Scientist: The target is methyl-coenzyme M reductase subunit D from Euryarchaeota.

Target sequence: MTDAIYPQVRIVSARFLRPDTVEQLLNRLVQVGGIRRMSINGPSLPATVPYGPARGKPNPHPDRKAIRVGNQDVQLQVQVGTIILELEDESYIPAIGEAVDEVFAEKDFSCTVQQGRYMKTRPSMSDYARYGPDADREILGIVDPRRKDGPVIIQGTK

Starting minibinder sequence: SKQKYYDYMVEDAKEAKSKKEINEIARYYVIQYGFTDKDFDELQEIVKKNGLPPLPPYEVIYPDQ

Modelled complex:
């Protein structure tokens, strides 16, 4: 069996998405099917306030909400500006585009959908140096997407 | 106006041990409190008035815009 090369798409929003919009979008994407992995990306929001008079207290930022995606609870830890999907094959791309268009139809801003190579498929040597020889592929975002819980959802920062 | 957050940022920056740390503090405040580029221009003026080194441009602090 030859190595499979799974296509990827990047959904880039012109604005950071509120948690309710993230929830709506991700659930619509899951309904399309064919998603092996999904990465939500944007600026990190730390769990506790690191500076100022509220230092040490839980971060009250409204974007730090838990959302529900299919059967998974996802605690948002970023302001979501970009979503990357790894797909079973290219046949899902038109339906992904339609799902995005439907979610953003009434918004006063847009998203773009681009095909490309955005996510790793294998740990690098620097990943092993950083995380050790026992680096969990799930932590690095390299897992079998046939989990019954739905696609693996990764949160990345810039 | 976000003046109190500019003042908090500056107070934290006065205790910072490096320009790198000052920039990290500024990035935190920009993200946490949703500073626009206009807000950031105001922050730069407060930084200057307090004798701190100028911050990098907004596009460097918050490149995901």
């Amino acid at each position: 069996m030859t190595d499979a090369i799974y296509p990827q798409v990047r959904i880039v929003s012109a604005r950071f998405l509120r948690p309710d919009t993230v929830e709506q979008l991700l659930n619509r994407l899951v309904q399309v099917g064919g998603i092996r992995r999904m990465s939500i990306n944007g600026p990190s929001l730390p769990a506790t306030v690191p500076y100022g008079p509220a230092r040490g207290k839980p971060n009250p930022h409204p974007d730090r909400k838990a959302i529900r995606v299919g059967n998974q609870d996802v605690q948002l830890q970023v302001q979501v500006g970009t979503i990357i999907l790894e797909l079973e094959d290219e046949s899902y791309i038109p339906a992904i585009g339609e799902a995005v268009d439907e979610v953003f139809a009434e918004k006063d801003f847009s998203c773009t959908v681009q095909q490309g190579r955005y996510m790793k498929t294998r740990p690098s040597m620097s990943d092993y140096a950083r995380y050790g020889p026992d680096a969990d592929r799930e932590i690095l975002g390299i897992v079998d997407p046939r989990r019954k819980d739905g696609p693996v959802i990764i949160q990345g920062t810039k | 106006s976000k003046q109190k957050y500019y003042d908090y940022m500056v107070e934290d920056a006065k205790e910072a041990k490096s320009k790198k740390e000052i920039n990290e503090i500024a990035r935190y405040y920009v993200i946490q409190y949703g500073f626009t580029d206009k807000d950031f221009d105001e922050l730069q003026e407060i930084v200057k008035k307090n004798g701190l080194p100028p911050l990098p441009p907004y596009e460097v602090i918050y490149p995901d815009q």

All structures and binding outcomes here come from computation, and none is a measurement.

The first round is D12E in the binder. What does the aspartate touch, and what happens?

Colleague: D12, in helix 1, packs on target Y51, hydrogen bonds to the G52 backbone and forms a salt bridge with R55. Predicted binding is sharply reduced, and the variant has no reliable placement. Glutamate keeps the charge, but its extra methylene probably pushes the carboxylate out of position.

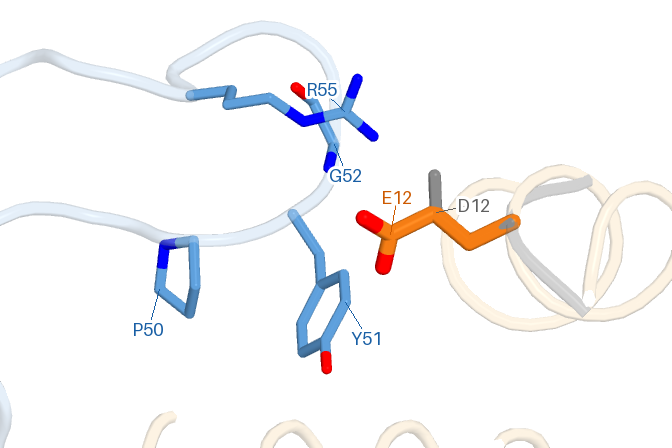
Binder D12E beside target P50, Y51, G52 and R55, with the old side chain gray, the new one orange and target residues blue. Here and below, any dashes link polar atoms that lie close in one sampled model; a bond that most other predictions lack is treated as absent in the text.

Scientist: What about Q3E, also in helix 1?

Colleague: Q3 has no lasting contact with the target. The replacement is predicted to be beneficial and becomes the baseline. E3 makes no steady contact either, so the interface offers no explanation, though a negative charge near a helix's N-terminus can stabilize it.

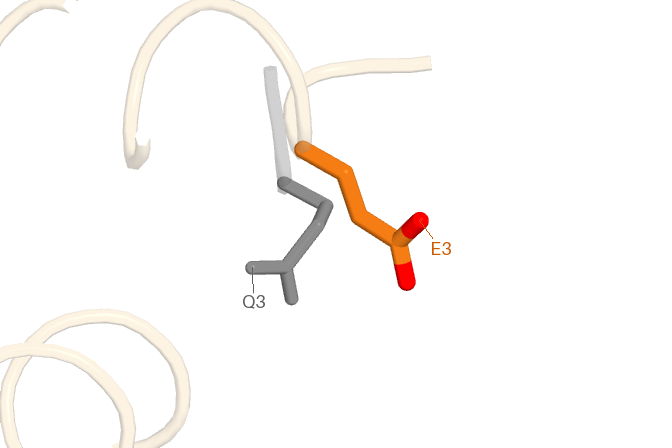
Binder Q3E, with no target residue near enough to draw.

Scientist: And Y62F, in the binder's C-terminal tail?

Colleague: Y62 rests against target F16. Predicted binding is reduced, so tyrosine stays. Phenylalanine still meets F16, which suggests that the hydroxyl matters. The starting design has a hydrogen bond from Y62 to target Q79, which a phenylalanine side chain cannot make.

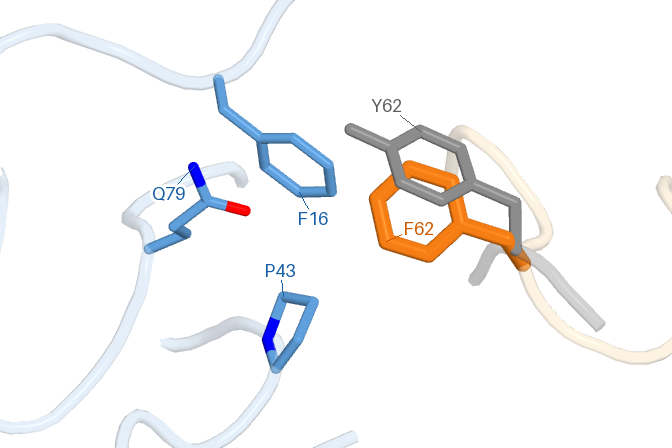
Binder Y62F with target F16, P43 and Q79.

Scientist: How does I25V fare in helix 2?

Colleague: I25 packs against target Y51. The replacement is predicted to impair binding severely. Valine still reaches the ring, but with one carbon fewer it probably fills the space less well.

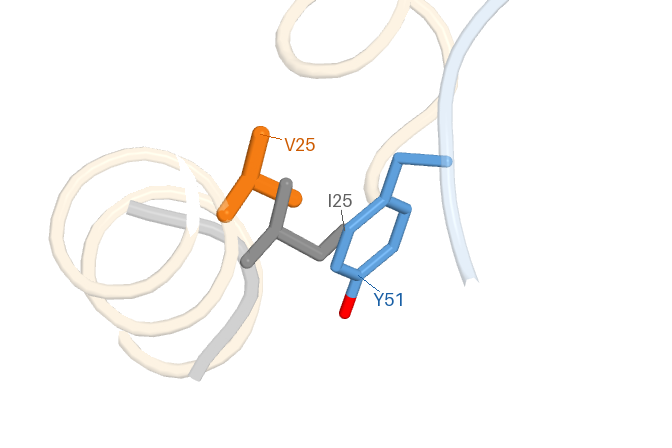
Binder I25V beside target Y51.

Scientist: This round combines Y8H, Y28Q and I31M. What do those residues touch?

Colleague: Y8 in helix 1 lies on target P53. In helix 2, Y28 meets target P50 and Y51, and I31 meets P43. The set is predicted to be strongly deleterious, leaving no dependable binding mode. Tyrosine rings stack well on prolines, so smaller, more polar residues may give up useful packing, but no single replacement can be blamed.

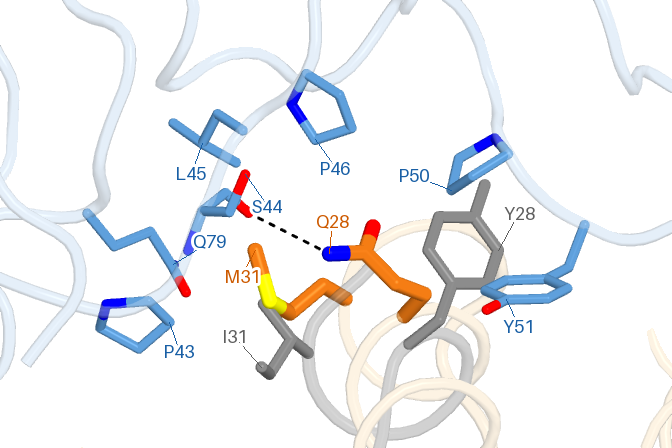
Binder I31M and Y28Q near target P43, P46, P50 and Y51.

Scientist: What about D12S, Q32R and P63G together?

Colleague: In this baseline, D12 hydrogen bonds to the target's G52 backbone. Q32, in helix 2, hydrogen bonds to target N59 and packs on H61, while P63 in the tail grazes target F16 and P43. Predicted binding is greatly reduced, with no well-defined complex. Serine drops a charge, arginine adds bulk and charge, and glycine loosens the tail. Any of these could contribute.

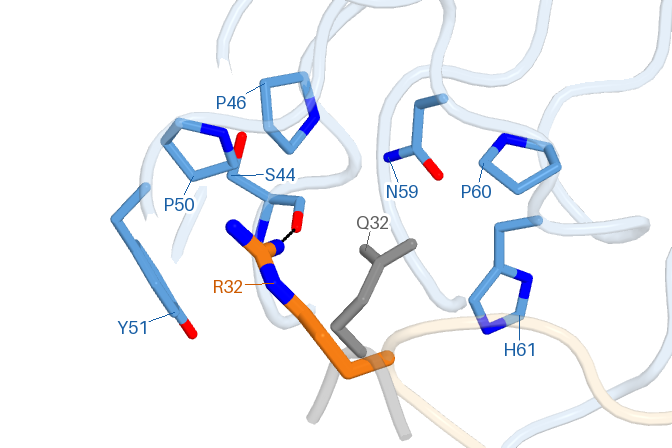
Binder Q32R near target N59, P60 and H61.

Scientist: And Y29T with P63H and Q65F?

Colleague: Y29, in helix 2, packs on target Y51. P63 brushes target F16 and P43, and the terminal Q65 lies against F16. This combination is predicted to impair binding heavily, and its position on the target is uncertain. Threonine cannot supply an aromatic face for Y51 and is a poor helix former, though the tail replacements may also matter.

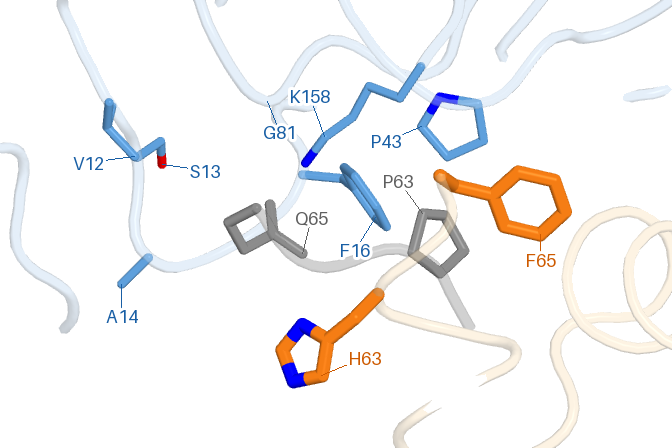
Binder Q65F and P63H near target A14, F16 and P43.

Scientist: What comes of I25Y, Y29L and Q65L?

Colleague: I25 and Y29 both contact target Y51, and Q65 contacts F16. Predicted binding is much reduced, and no trustworthy arrangement emerges. Moving the aromatic ring from position 29 to 25 plausibly spoils the fit around Y51, but the three effects cannot be separated.

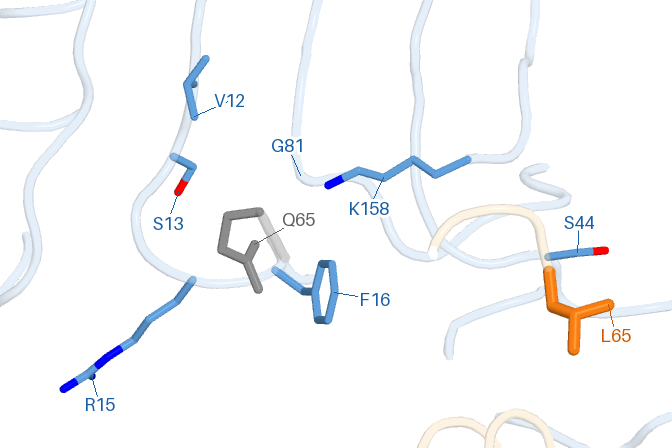
Binder Q65L near target S13, R15 and F16.

Scientist: How about Q32E alone?

Colleague: Q32 has its hydrogen bond to target N59 and its packing on H61. The replacement is predicted to be highly deleterious, without a credible docked structure. Glutamate is almost the same shape, so the likely problem is chemical: it adds a charge and loses the amide's ability to donate a hydrogen bond.

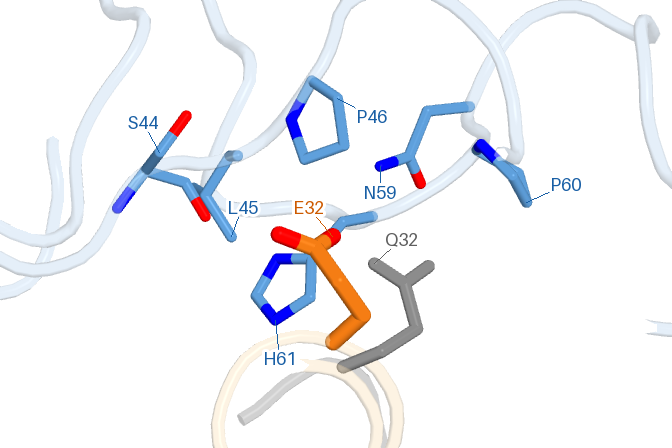
Binder Q32E with target N59, P60 and H61.

Scientist: This round has D12T, R27V and I31V. How does it go?

Colleague: D12 bonds to the target's G52 backbone, R27 in helix 2 just skims target K158, and I31 packs on P43. Predicted binding is drastically reduced, with no convincing placement. Losing the aspartate is one suspect, given D12E, and the new branching next to the backbone at 12 and 27 could also weaken the helices.

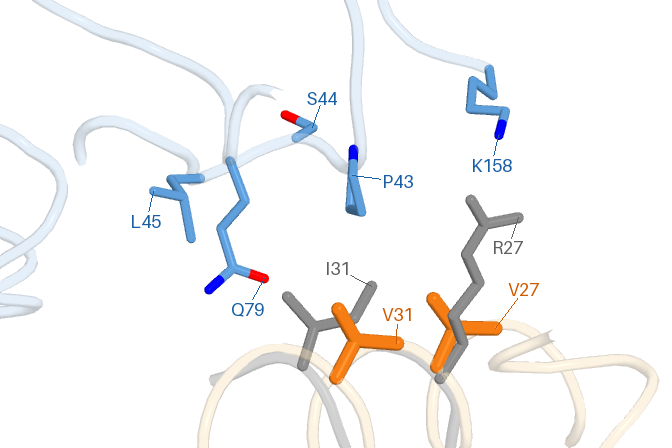
Binder I31V and R27V near target P43, Q79 and K158.

Scientist: What does I25E do?

Colleague: It replaces the isoleucine lying against target Y51, and is predicted to impair binding severely. The model finds no clear binding mode. A carboxylate is probably costly to bury against an aromatic ring.

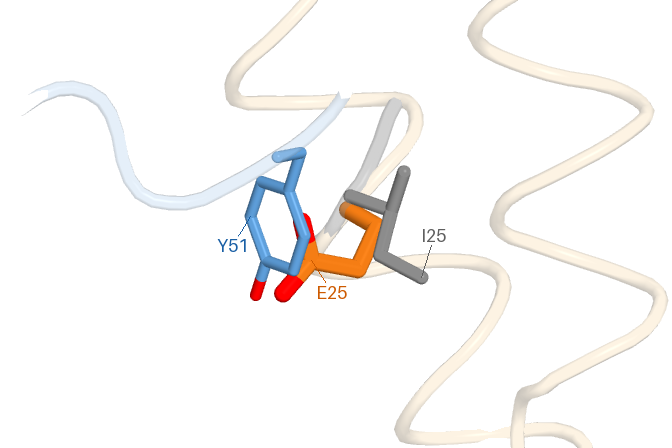
Binder I25E beside target Y51.

Scientist: And Q32L?

Colleague: Here the glutamine touching target N59 and H61 becomes nonpolar. Predicted binding is greatly reduced, and the complex is poorly defined. Leucine's side chain cannot hydrogen bond to N59. Together with Q32E, this suggests that the site needs a neutral amide.

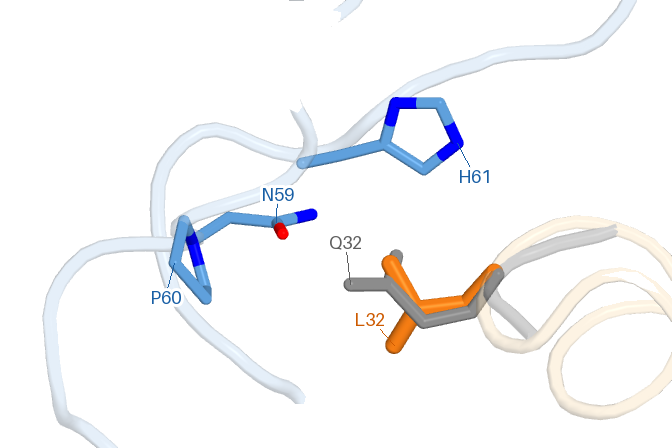
Binder Q32L with target N59, P60 and H61.

Scientist: What happens with I25L?

Colleague: The isoleucine on target Y51 gives way to its isomer. That is predicted to be strongly deleterious, with no reliable placement. Leucine has the same size and hydrophobicity but branches farther from the backbone. Alongside valine and glutamate, it suggests that the position needs both nonpolar character and isoleucine's particular shape.

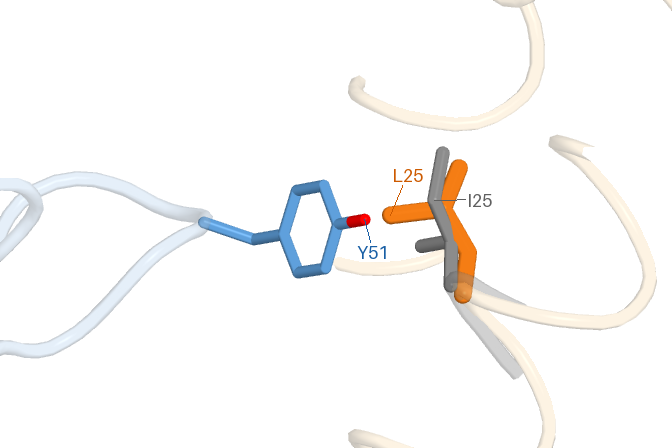
Binder I25L beside target Y51.

Scientist: How does Y28F fare?

Colleague: Y28 packs on target P50 and Y51. Predicted binding is improved, and this is the new baseline. F28 keeps both contacts and adds target V49. Without the hydroxyl, the ring probably settles more comfortably against this largely nonpolar patch.

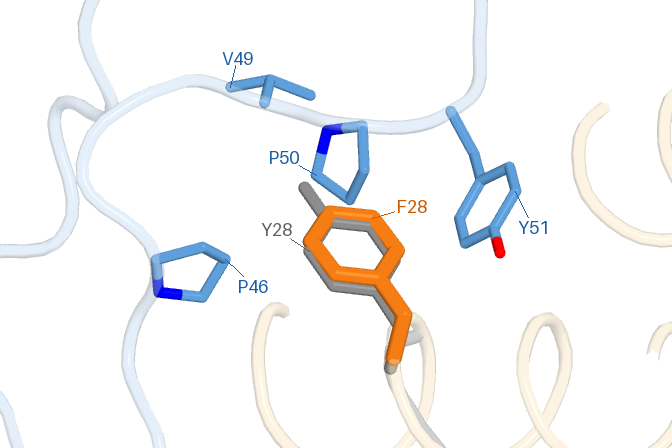
Binder Y28F among target P46, V49, P50 and Y51.

Scientist: What about E15A, E59K and D64E?

Colleague: E15 is in the binder's helix 1 and the other two are in its tail. None touches the target consistently. The set is predicted to be deleterious and is not kept. The new residues make no steady contacts either, although binder Q65 gains a hydrogen bond to target T82. The contacts do not account for the loss.

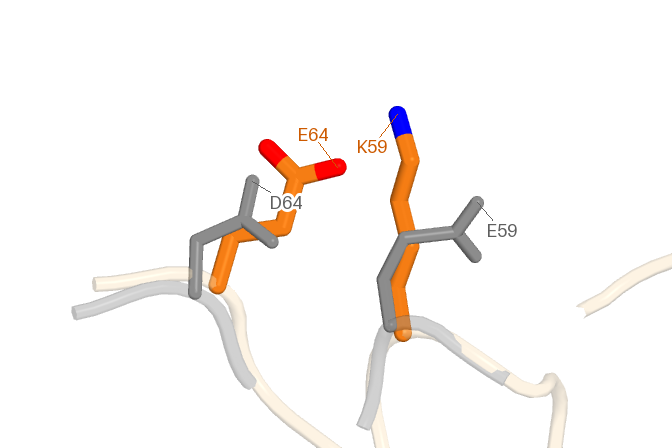
Binder D64E and E59K, with no target residue near enough to draw.

Scientist: And I31V with E59K and D64E?

Colleague: I31 packs on target P43, while the two tail residues have no regular partner. This set is predicted to improve binding, and all three enter the baseline. V31 still meets P43, and K59 and E64 remain without steady contacts, so the gain has no evident structural cause. The previous round shares the tail pair, so the difference lies with E15A, I31V or both.

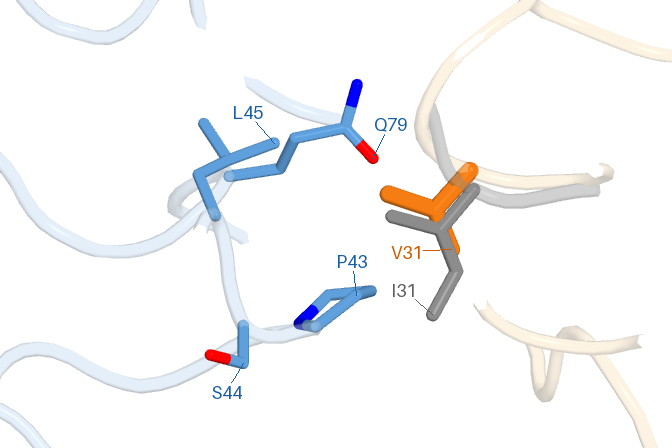
Binder I31V near target P43, S44, L45 and Q79.

Scientist: This round brings V31I, G34E and P56R. What is the result?

Colleague: V31 sits on target P43, and the loop residues G34 and P56 have no lasting target contact. Predicted binding is improved, making this the baseline. The restored I31 packs on P43, and R56 finds no steady partner. E34 forms a salt bridge with target R18 and a hydrogen bond to H61, although it lies near the like charge of target D63.

The binder also shifts. Its D12 packs on target Y51 and its I61 on target R15 and F16, while its Y62 trades packing on F16 and the bond to Q79 for a backbone hydrogen bond with F16. The new salt bridge and rearranged tail plausibly help, but no replacement is tested alone.

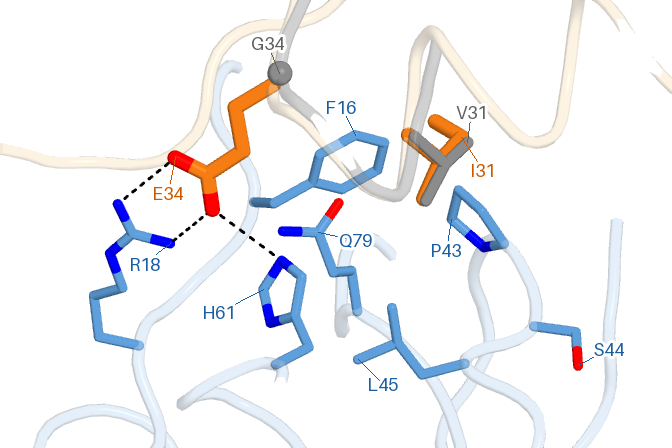
Binder V31I and G34E near target R18, P43 and H61.

Scientist: What about I25V, F28Y and E64R?

Colleague: I25 touches target Y51, and F28 touches V49, P50 and Y51. In the shifted baseline, E64 packs on target L17, R18, T21 and F109. It also has a backbone hydrogen bond with F16, hydrogen bonds to R18 and T21, and a salt bridge with K107.

The combination is predicted to impair binding, so the baseline stands. V25 still meets Y51, Y28 exchanges V49 for P46, and R64 has no steady contact. Binder I61 loses its packing, and Y62 returns to its earlier contacts with F16 and Q79. Target R18 and K107 may repel the arginine, but earlier rounds also favor isoleucine at 25 and phenylalanine at 28, so the cost may be shared.

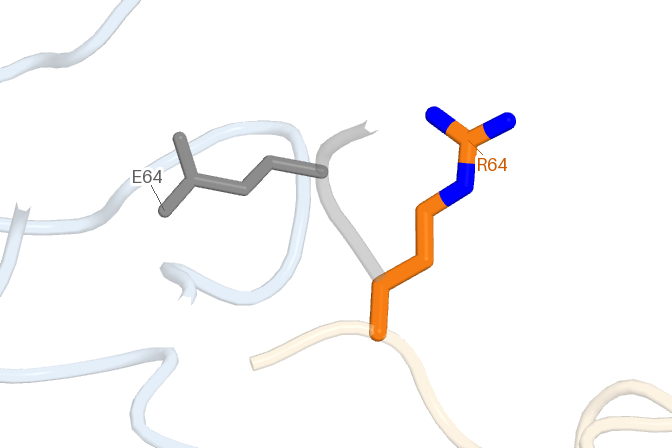
Binder E64R, with no target residue near enough to draw.

Scientist: And I61V?

Colleague: Binder I61 packs on target R15 and F16. Predicted binding is essentially unchanged, and the baseline keeps isoleucine. Valine holds both contacts, suggesting that the extra carbon matters little here, unlike at position 25.

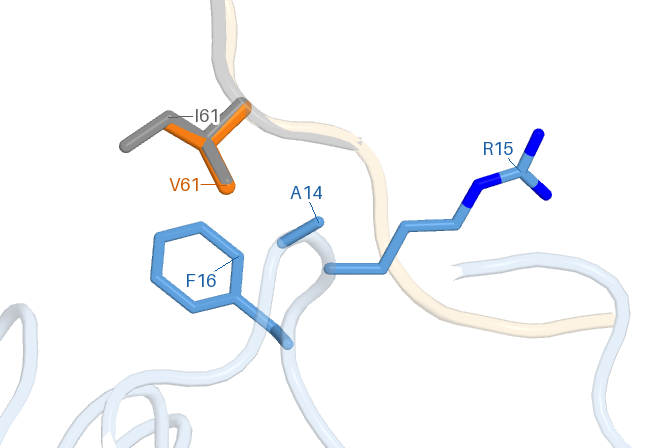
Binder I61V beside target A14, R15 and F16.

Scientist: Which design is best overall?

Colleague: It is the baseline set by V31I, G34E and P56R. Relative to the start it carries Q3E, Y28F, G34E, P56R, E59K and D64E. Its predicted binding is greatly improved, and the interface is modelled with confidence.

Final sequence: SKEKYYDYMVEDAKEAKSKKEINEIARFYVIQYEFTDKDFDELQEIVKKNGLPPLRPYKVIYPEQ

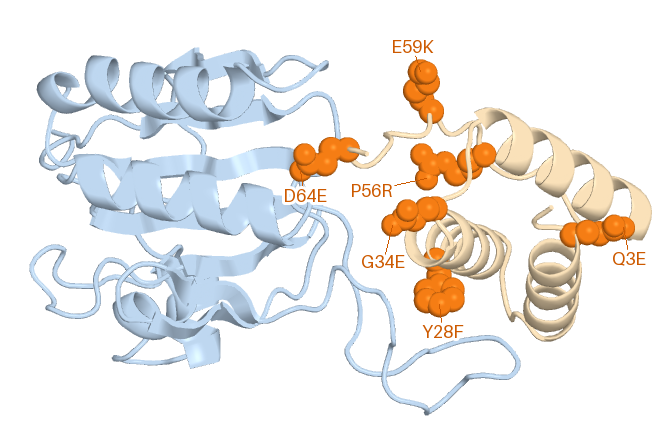
The whole final complex, with the target pale blue, the binder pale orange and side chains that differ from the start as orange spheres.

Scientist: What does this target want from a binder?

Colleague: The predictions favor a close fit around the target loop from V49 to R55, centered on Y51. On the binder, that means isoleucine at 25, phenylalanine at 28 and a short acidic aspartate at 12 for target G52 and R55. Y8 on target P53 and Y29 on Y51 and G52 complete the patch, though they are only replaced in combinations. Nearby, the predictions favor glutamine at 32 for target N59 and H61, and a branched nonpolar residue at 31 for P43.

A second patch surrounds target F16 and R18. Binder position 61 accepts isoleucine or valine, and P63 packs on target R18. Tyrosine is preferred to phenylalanine at 62, although that comparison precedes the tail's shift. Glutamates at 34 and 64 pair with target R18 and K107 respectively, with support from contacts and combined replacements only.

The predictions argue against lengthening D12, shrinking, reshaping or charging I25, and making Q32 acidic or nonpolar. A positive charge at 64 also looks unfavorable. At 12, 25 and 32, even a conservative replacement carries a large predicted cost.